Interviewer: The target is a WGR domain-containing protein from Chromatiaceae, possibly just one domain of it: MYSWIQTEKSLYYQAHLIKDLFGDWTLVSSWGSIDARRGRVRTTGVSSYEAGLERIKAIDRRRRQHGYQCVQGLSTSPTGEKRR

The starting binder is a nanobody of 126 residues: QVQLQESGGGLVMTGGSLRLSCAVSGRSLDEYRMAWFRQAPGKEREFVSGMLPGSDFTYSADSVKDRFTISRDKTKNTVYLQMNSLKPEDTAVYYCAATTSQLIRVLRRPELYDYWGQGTQVTVSS

Computed backbone of the complex, before any changes:
């Protein structure tokens, strides 16, 4: 489970890679307001686990550009410390 | 079975400070989302502050975010709530709560926490 929070706006984004009963990889994404009873959910097929991870890294970059902080799954450092 | 025990409540003057403790026994606190809730007389139980398992990320209700800080001590398996600049409006029974839920949208909802302490009274006098 990968989780991002935008604290000022009380928004969340979550992503989860699952393997279905047929062995196919699916990226399940959800987002919305932390204060709302319901959020949005989207499922997207991915060609492999590695392709799913690349999608999650892209989500992380985009969420950080919109003021989100990763709080579960990937690096949780608030400084966004660079890795080589 | 995890068990939660609050302590550190009491009577304090407006502008004072208090630190609440939540002793966690039976399981590691790092397995749970830990949160503090409070309930004033005649009101619903409301979210105060929380933390995610295995993360330094903390979050607090807007009414307390500049005054209250949640923290933990893994060696004592204990969660703390540091309360500064206390106001009469902070008078309530304070509860420690825990859940294994991973759903972010439910962080502030008391009905989705599985384990609760008995509560500790905080009274802020004028």

Where is the site?

Designer: It takes in the target's strand residues Ser3, Ile5, Ser10, Tyr12, Gln14, Val71 and Gln72, and its loop residues Met1, Ile34, Asp35 and Arg37. Numbering is sequential along each chain, with no antibody scheme. All structures here are models, so every effect on binding is a prediction rather than a measurement. The starting nanobody has no reliable pose, and it serves as the reference, the best design so far.

Interviewer: What happens with Ile104 to Lys, Arg105 to Lys and Arg109 to Thr in the binder's CDR3?

Designer: Without a pose, the old residues have no known partners. The variant is expected to reduce affinity. It doesn't settle on the target either, so contacts offer no explanation.

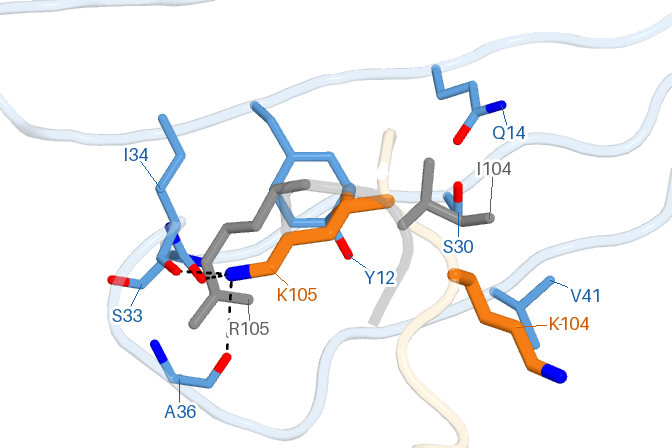
Binder changes Arg105 to Lys and Ile104 to Lys near target Tyr12, Gln14 and Ile34, with old side chains gray, new ones orange and target residues blue. Here and below, any dashes link polar atoms that lie close in one sampled model; the text goes by what most predictions agree on, which may be fewer bonds.

Interviewer: And Phe57 to Val in CDR2, with Arg105 to Trp and Arg109 to Ile?

Designer: Again the old contacts are unknown. Reduced affinity is expected. Trading the arginines for hydrophobic residues while shrinking position 57 leaves the placement uncertain.

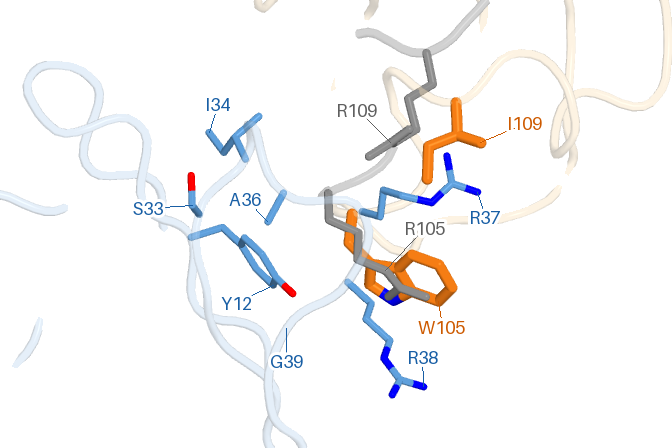
Binder changes Arg105 to Trp and Arg109 to Ile, with target Tyr12, Ile34 and Arg37.

Interviewer: How about Arg108 to Tyr and Arg109 to Gln?

Designer: Neither CDR3 arginine has a defined partner. Replacing both is expected to reduce affinity. The loop loses positive charge, but with no dependable pose I can't say that is the cause.

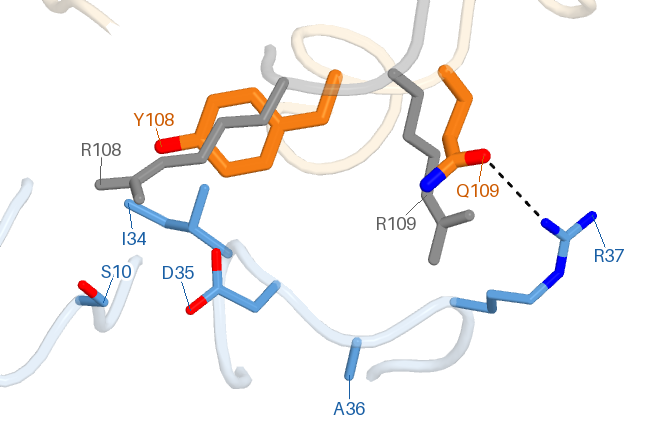
Binder changes Arg108 to Tyr and Arg109 to Gln, with target Ile34, Asp35 and Arg37.

Interviewer: What about Leu103 to Arg alone?

Designer: This CDR3 leucine has no assignable contacts. The change is expected to reduce affinity too, and the binder remains unplaced, so the reason is unclear.

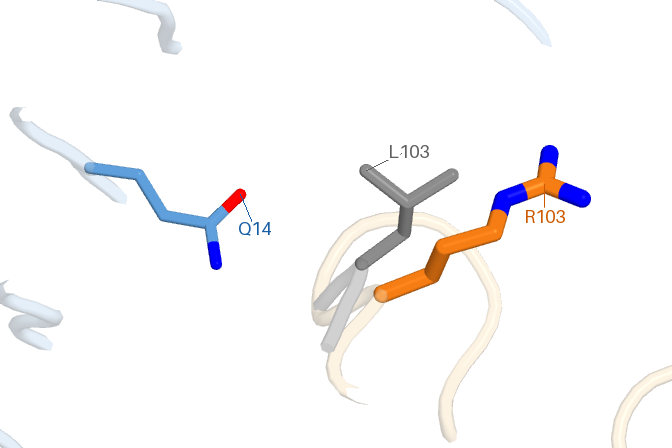
Binder change Leu103 to Arg, beside target Gln14.

Interviewer: And Phe57 to Trp?

Designer: The phenylalanine's partners are unknown. This change is expected to enhance affinity greatly, and the variant becomes the reference. There is now a credible pose, with Trp57 resting against the target's Ile5, Ile34 and Val71. The larger indole ring probably spans that hydrophobic patch well enough to anchor the nanobody.

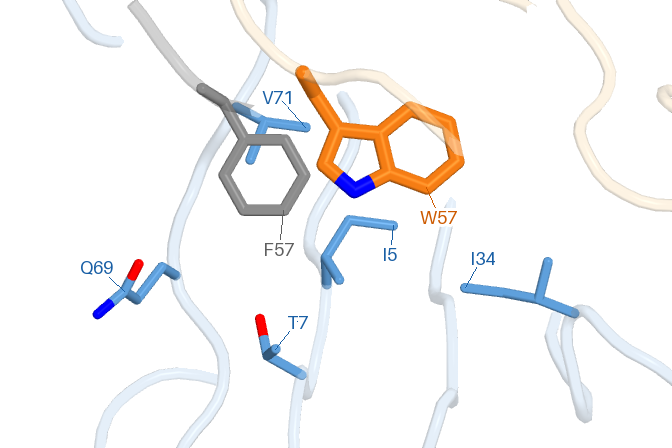
Binder change Phe57 to Trp, with target Ile5, Ile34 and Val71.

Interviewer: What do Leu52 to Asp, Pro53 to Asn and Tyr59 to Glu do in CDR2?

Designer: Leu52 lies against target Gln72, and the Pro53 backbone hydrogen-bonds to that same residue. Tyr59 packs against target Ile34 and hydrogen-bonds to Asp35. A large reduction in affinity is expected, and the pose becomes unreliable. Glu59 could repel Asp35, and the other changes could loosen the hold on Gln72, but their effects can't be separated.

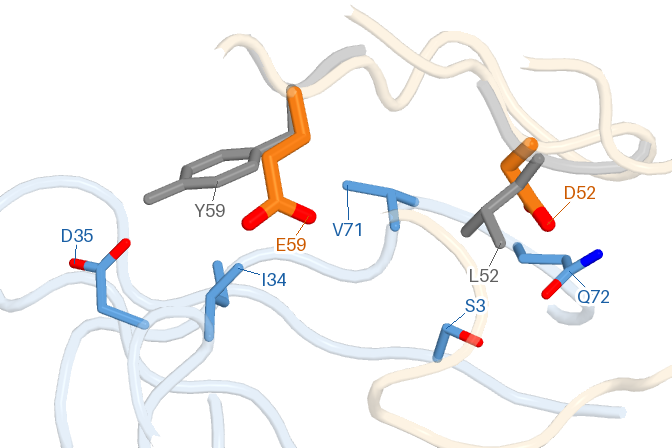
Binder changes Tyr59 to Glu and Leu52 to Asp, with target Ile34, Asp35 and Gln72.

Interviewer: Suppose it's Tyr59 to His, with Leu103 to Asn?

Designer: Tyr59 has those contacts with Ile34 and Asp35, while Leu103 only grazes target Met1 and Gln14. Affinity is expected to stay about the same, so the reference stands. Histidine keeps both the packing and the hydrogen bond, plausibly because it is also a ring with a polar group. Asn103 remains peripheral. Binder Arg105 gains contact with target Val41, Arg108 packs against Asp35, and Glu111 forms a salt bridge with Arg37, all without a net predicted benefit.

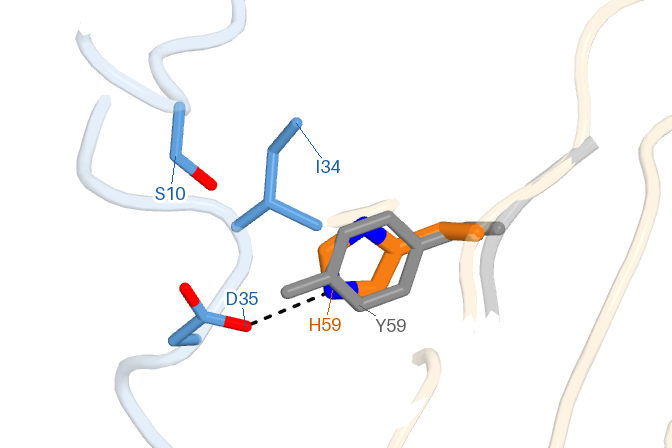
Binder change Tyr59 to His, with target Ser10, Ile34 and Asp35.

Interviewer: What about Leu103 to Ala, Arg105 to Tyr and Arg108 to Tyr?

Designer: Leu103 is at the margin, and Arg105 brushes target Tyr12, Ser30 and Arg37. Arg108 forms a salt bridge with target Asp35 and hydrogen-bonds to its backbone. Together the changes are expected to reduce affinity sharply. Ala103 and Tyr105 make only glancing contact. Tyr108 lies against Ile34 and Asp35 but loses both polar interactions, which is the likeliest cost, though it isn't isolated.

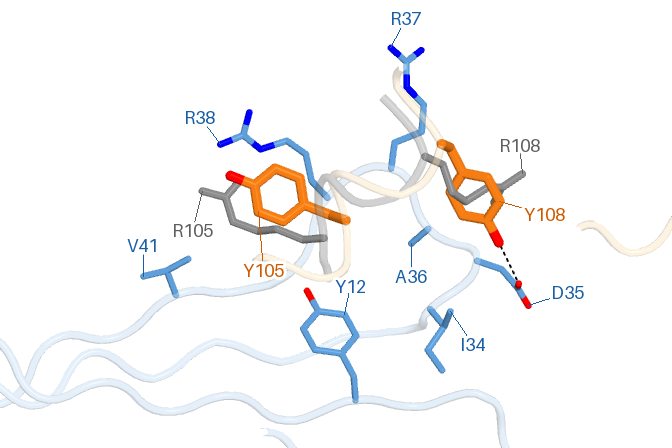
Binder changes Arg108 to Tyr and Arg105 to Tyr, with target Tyr12, Ile34, Asp35 and Arg37.

Interviewer: And Thr100 to Pro with Arg105 to Ala?

Designer: Thr100, in CDR3, has no lasting target contact, and Arg105 has just those light ones. The pair is expected to enhance affinity, and both carry forward in the new reference. Pro100 stays off the target, while Ala105 skims its Tyr12, Gln14, Ala36 and Arg37. Proline may stiffen the loop, and alanine may relieve crowding or repulsion near Arg37. Neither can take the credit alone.

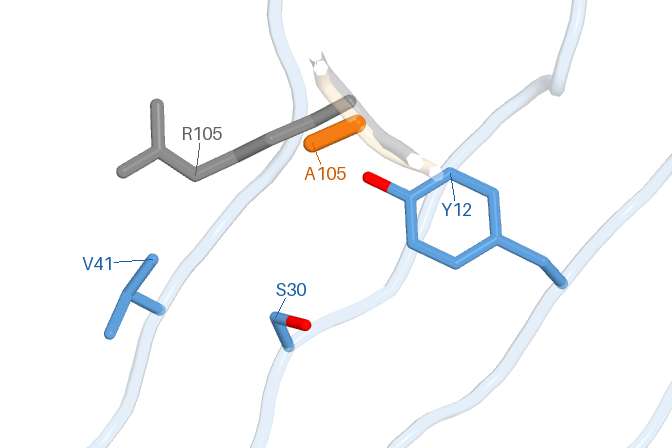
Binder change Arg105 to Ala, with target Tyr12, Ser30 and Val41.

Interviewer: What comes of Gly54 to Glu, Trp57 to Arg and Tyr59 to Trp?

Designer: Gly54, in CDR2, has no steady partner. Trp57 covers the hydrophobic patch, and Tyr59 engages target Ile34 and Asp35. Here the expectation is greatly reduced affinity, with no trustworthy pose. A charged arginine seems a poor match for that patch, although the bulkier Trp59 or acidic Glu54 could contribute.

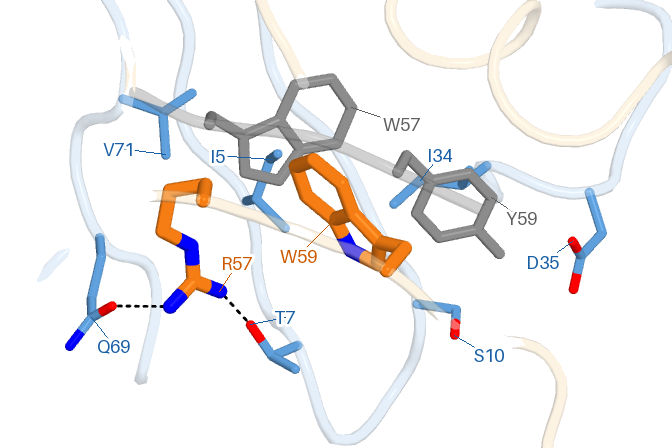
Binder changes Trp57 to Arg and Tyr59 to Trp, with target Ile5, Ile34, Asp35 and Val71.

Interviewer: How does Ser55 to His fare?

Designer: This CDR2 serine hydrogen-bonds to the backbone of target Val71. The change is expected to reduce affinity. Histidine keeps that bond and adds packing against target Gln72, but binder Pro53 loses its backbone bond to Gln72, and Arg109 comes close to the target's like-charged Arg38. The larger side chain probably nudges the binder out of its fit.

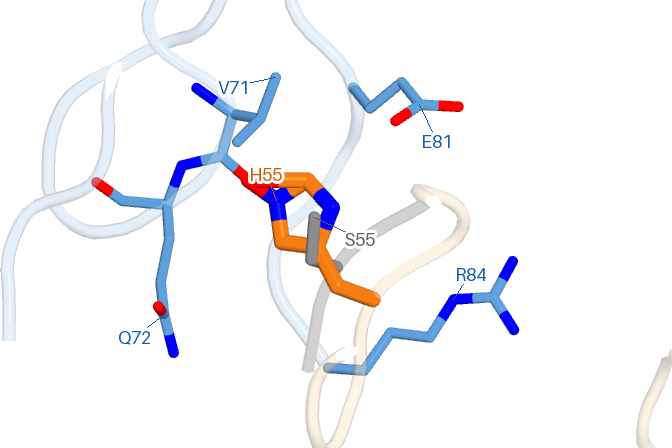
Binder change Ser55 to His, with target Val71 and Gln72.

Interviewer: And Leu52 to Thr, Arg109 to Glu and Glu111 to Tyr?

Designer: Leu52 packs against target Gln72. In CDR3, Arg109 sits near the target's like-charged Arg37, which Glu111 just reaches. The combination is expected to reduce affinity. The pose moves, Thr52 hardly meets Gln72, Glu109 only grazes Arg37, and Tyr111 has no stable contact. Reversing the charge yields no salt bridge, and the lost leucine packing may outweigh any relief from repulsion.

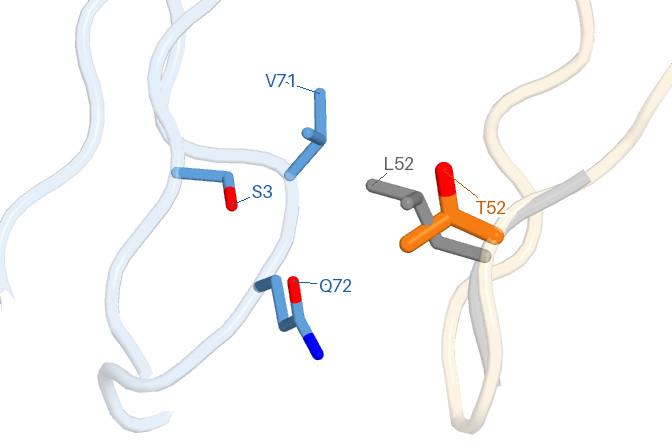
Binder change Leu52 to Thr, with target Ser3, Val71 and Gln72.

Interviewer: What about Gly54 to Tyr, Asp56 to Glu and Leu103 to Ile?

Designer: Neither CDR2 residue holds a target contact, and Leu103 brushes target Met1, Gln14 and Ser30. Enhanced affinity is expected, so the reference takes on all three changes. Tyr54 and Glu56 still make no steady contact, and Ile103 stays marginal. Binder Tyr59 gains packing against target Ser10, which hints at an indirect effect on how CDR2 sits.

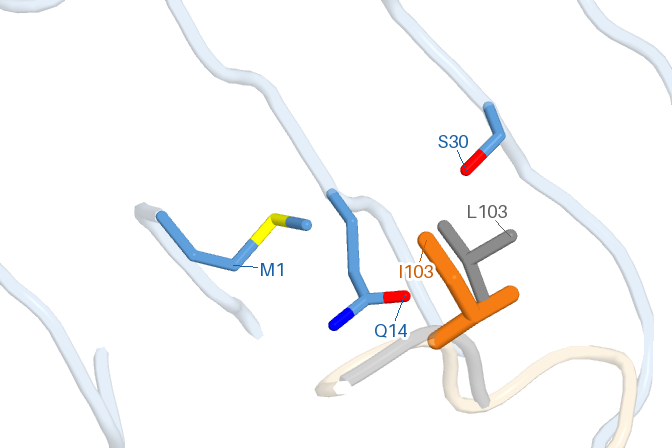
Binder change Leu103 to Ile, with target Met1, Gln14 and Ser30.

Interviewer: What happens with Trp57 to Phe, Ile103 to Leu and Ala105 to Pro?

Designer: Trp57 spans target Ile5, Ile34 and Val71, Ile103 is peripheral, and Ala105 now packs against target Tyr12. This variant is expected to reduce affinity substantially. Phe57 keeps Ile5 and Val71 but misses Ile34, and Tyr59 loses Ser10. Leu103 and Pro105 keep their predecessors' contacts, while Arg109 packs against target Arg37. The smaller ring is my main suspect, given the earlier single change at 57, though proline could also strain CDR3.

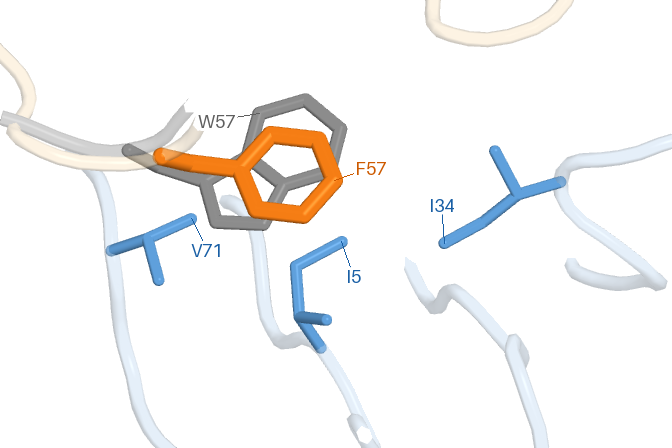
Binder change Trp57 to Phe, with target Ile5, Ile34 and Val71.

Interviewer: And Gln102 to Asn, Ile104 to Lys and Ala105 to Trp?

Designer: In CDR3, Gln102 packs against target Met1 and hydrogen-bonds to Gln72. Ile104 nestles against target Tyr12, Gln14 and Ile34, both residues bond to Gln14 through their backbones, and Ala105 meets Tyr12. Affinity is expected to be much reduced. The binder shifts, Asn102 keeps the hydrogen bonds but loses Met1, and Lys104 disengages. Trp105 spreads over target Ser3, Ile5, Tyr12 and Gln14. It and binder Val106 and Leu107 also pick up contacts around Ile34 and Asp35. However, Trp57 and Tyr59 both lose Ile34, and Tyr59 loses Ser10. The new contacts seem to displace more valuable ones.

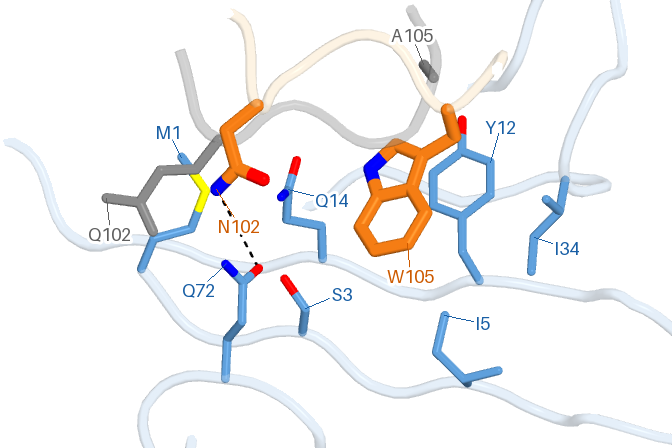
Binder changes Ala105 to Trp and Gln102 to Asn, with target Met1, Ile5, Tyr12, Gln14 and Gln72.

Interviewer: What if Tyr54 to Gly and Glu56 to Asp restore those starting residues?

Designer: Neither has a steady target contact in the reference. The reversal is expected to reduce affinity markedly. Gly54 and Asp56 also stay clear, while Ala105 loses its packing against target Tyr12. Direct contacts don't explain so large an effect, but at least one of these positions apparently matters, perhaps for loop shape.

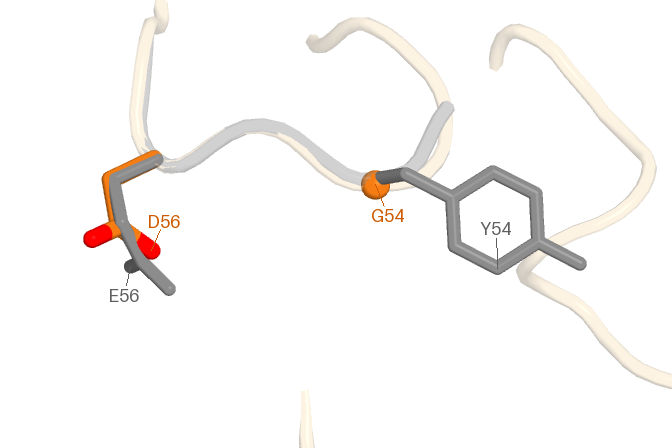
Binder changes Glu56 to Asp and Tyr54 to Gly, with no target residue close enough to draw.

Interviewer: How about Tyr59 to Lys?

Designer: Tyr59 packs against target Ser10 and Ile34 and hydrogen-bonds to Asp35. Lysine is expected to reduce affinity by a wide margin. It does hydrogen-bond to Ser10, touch Ile34 and form a salt bridge with Asp35, but Ala105 loses Tyr12. Since histidine appeared tolerable here, a flat, rigid ring may matter more than complementary charge.

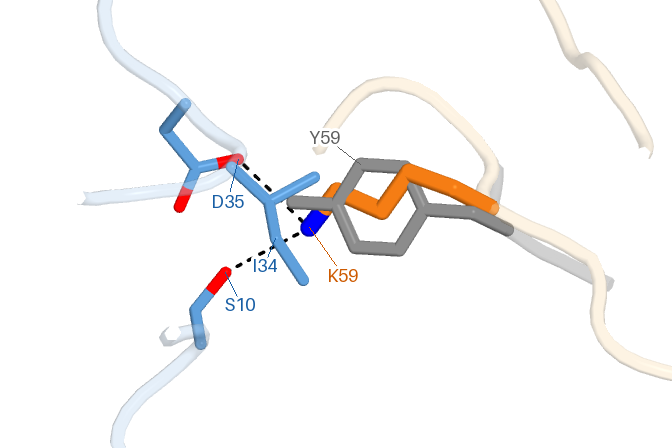
Binder change Tyr59 to Lys, with target Ser10, Ile34 and Asp35.

Interviewer: And Glu56 to Asp with Ile103 to Leu?

Designer: Glu56 has no lasting partner, and Ile103 grazes target Met1 and Gln14. Essentially unchanged affinity is expected, and the reference stays. The replacements behave just like the residues they replace. This points to Tyr54 as the source of the earlier predicted gain, because these two can revert harmlessly while it remains. It may work by restricting a loop that glycine leaves flexible.

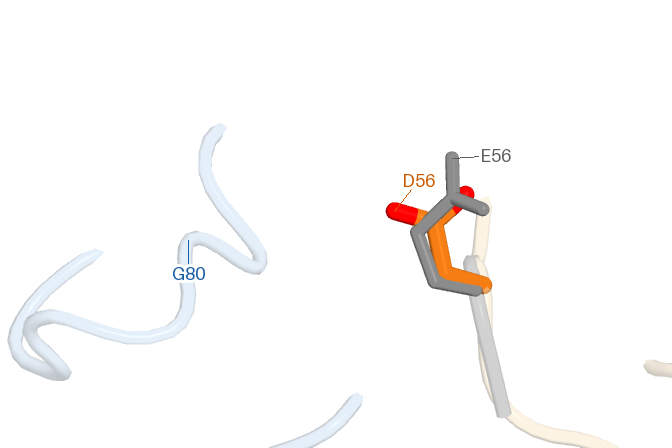
Binder change Glu56 to Asp, with target Gly80.

Interviewer: Which design is best overall?

Designer: The current reference, carrying Gly54 to Tyr, Asp56 to Glu, Phe57 to Trp, Thr100 to Pro, Leu103 to Ile and Arg105 to Ala. Its modeled interface is confident, and it is expected to enhance affinity greatly over the start. Its sequence is: QVQLQESGGGLVMTGGSLRLSCAVSGRSLDEYRMAWFRQAPGKEREFVSGMLPYSEWTYSADSVKDRFTISRDKTKNTVYLQMNSLKPEDTAVYYCAATPSQIIAVLRRPELYDYWGQGTQVTVSS

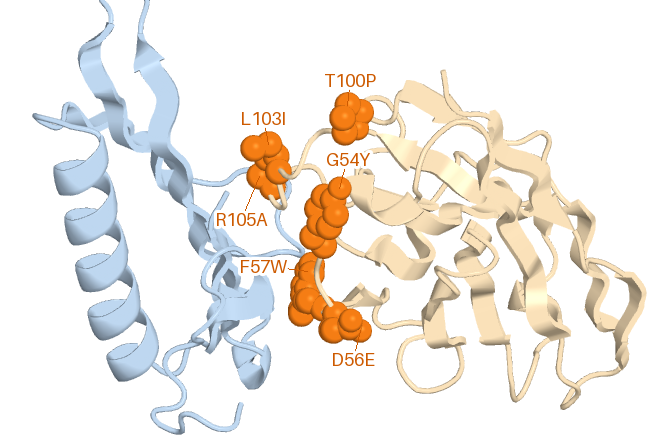
The final complex, with the target pale blue, the binder pale orange and side chains that differ from the start as orange spheres.

Interviewer: So what does this target want from a binder?

Designer: The predictions favor tryptophan at binder position 57, covering target Ile5, Ile34 and Val71, and a ring with a polar group at 59, meeting Ile34 and Asp35. They favor a small Ser55 bonding to the backbone of target Val71, with Leu52 and Pro53 beside Gln72. Tyr54 appears to help indirectly.

In CDR3, the favored arrangement has Gln102 bridging target Gln14 and Gln72, hydrophobic Ile104 against Tyr12, Gln14 and Ile34, and Arg108 paired with Asp35. Small Ala105 and Pro100 are supported as a pair. Positions 56 and 103 tolerate conservative swaps. Like charges remain between binder Asp62 and target Asp35, and between binder Arg109 and target Arg37, but no variant shows a benefit from removing them.

The predictions argue against a smaller ring at 57, lysine at 59 and histidine at 55. Less certainly, since those changes come in groups, they also disfavor charge at 57 or 104, bulk at 105 and losing Arg108.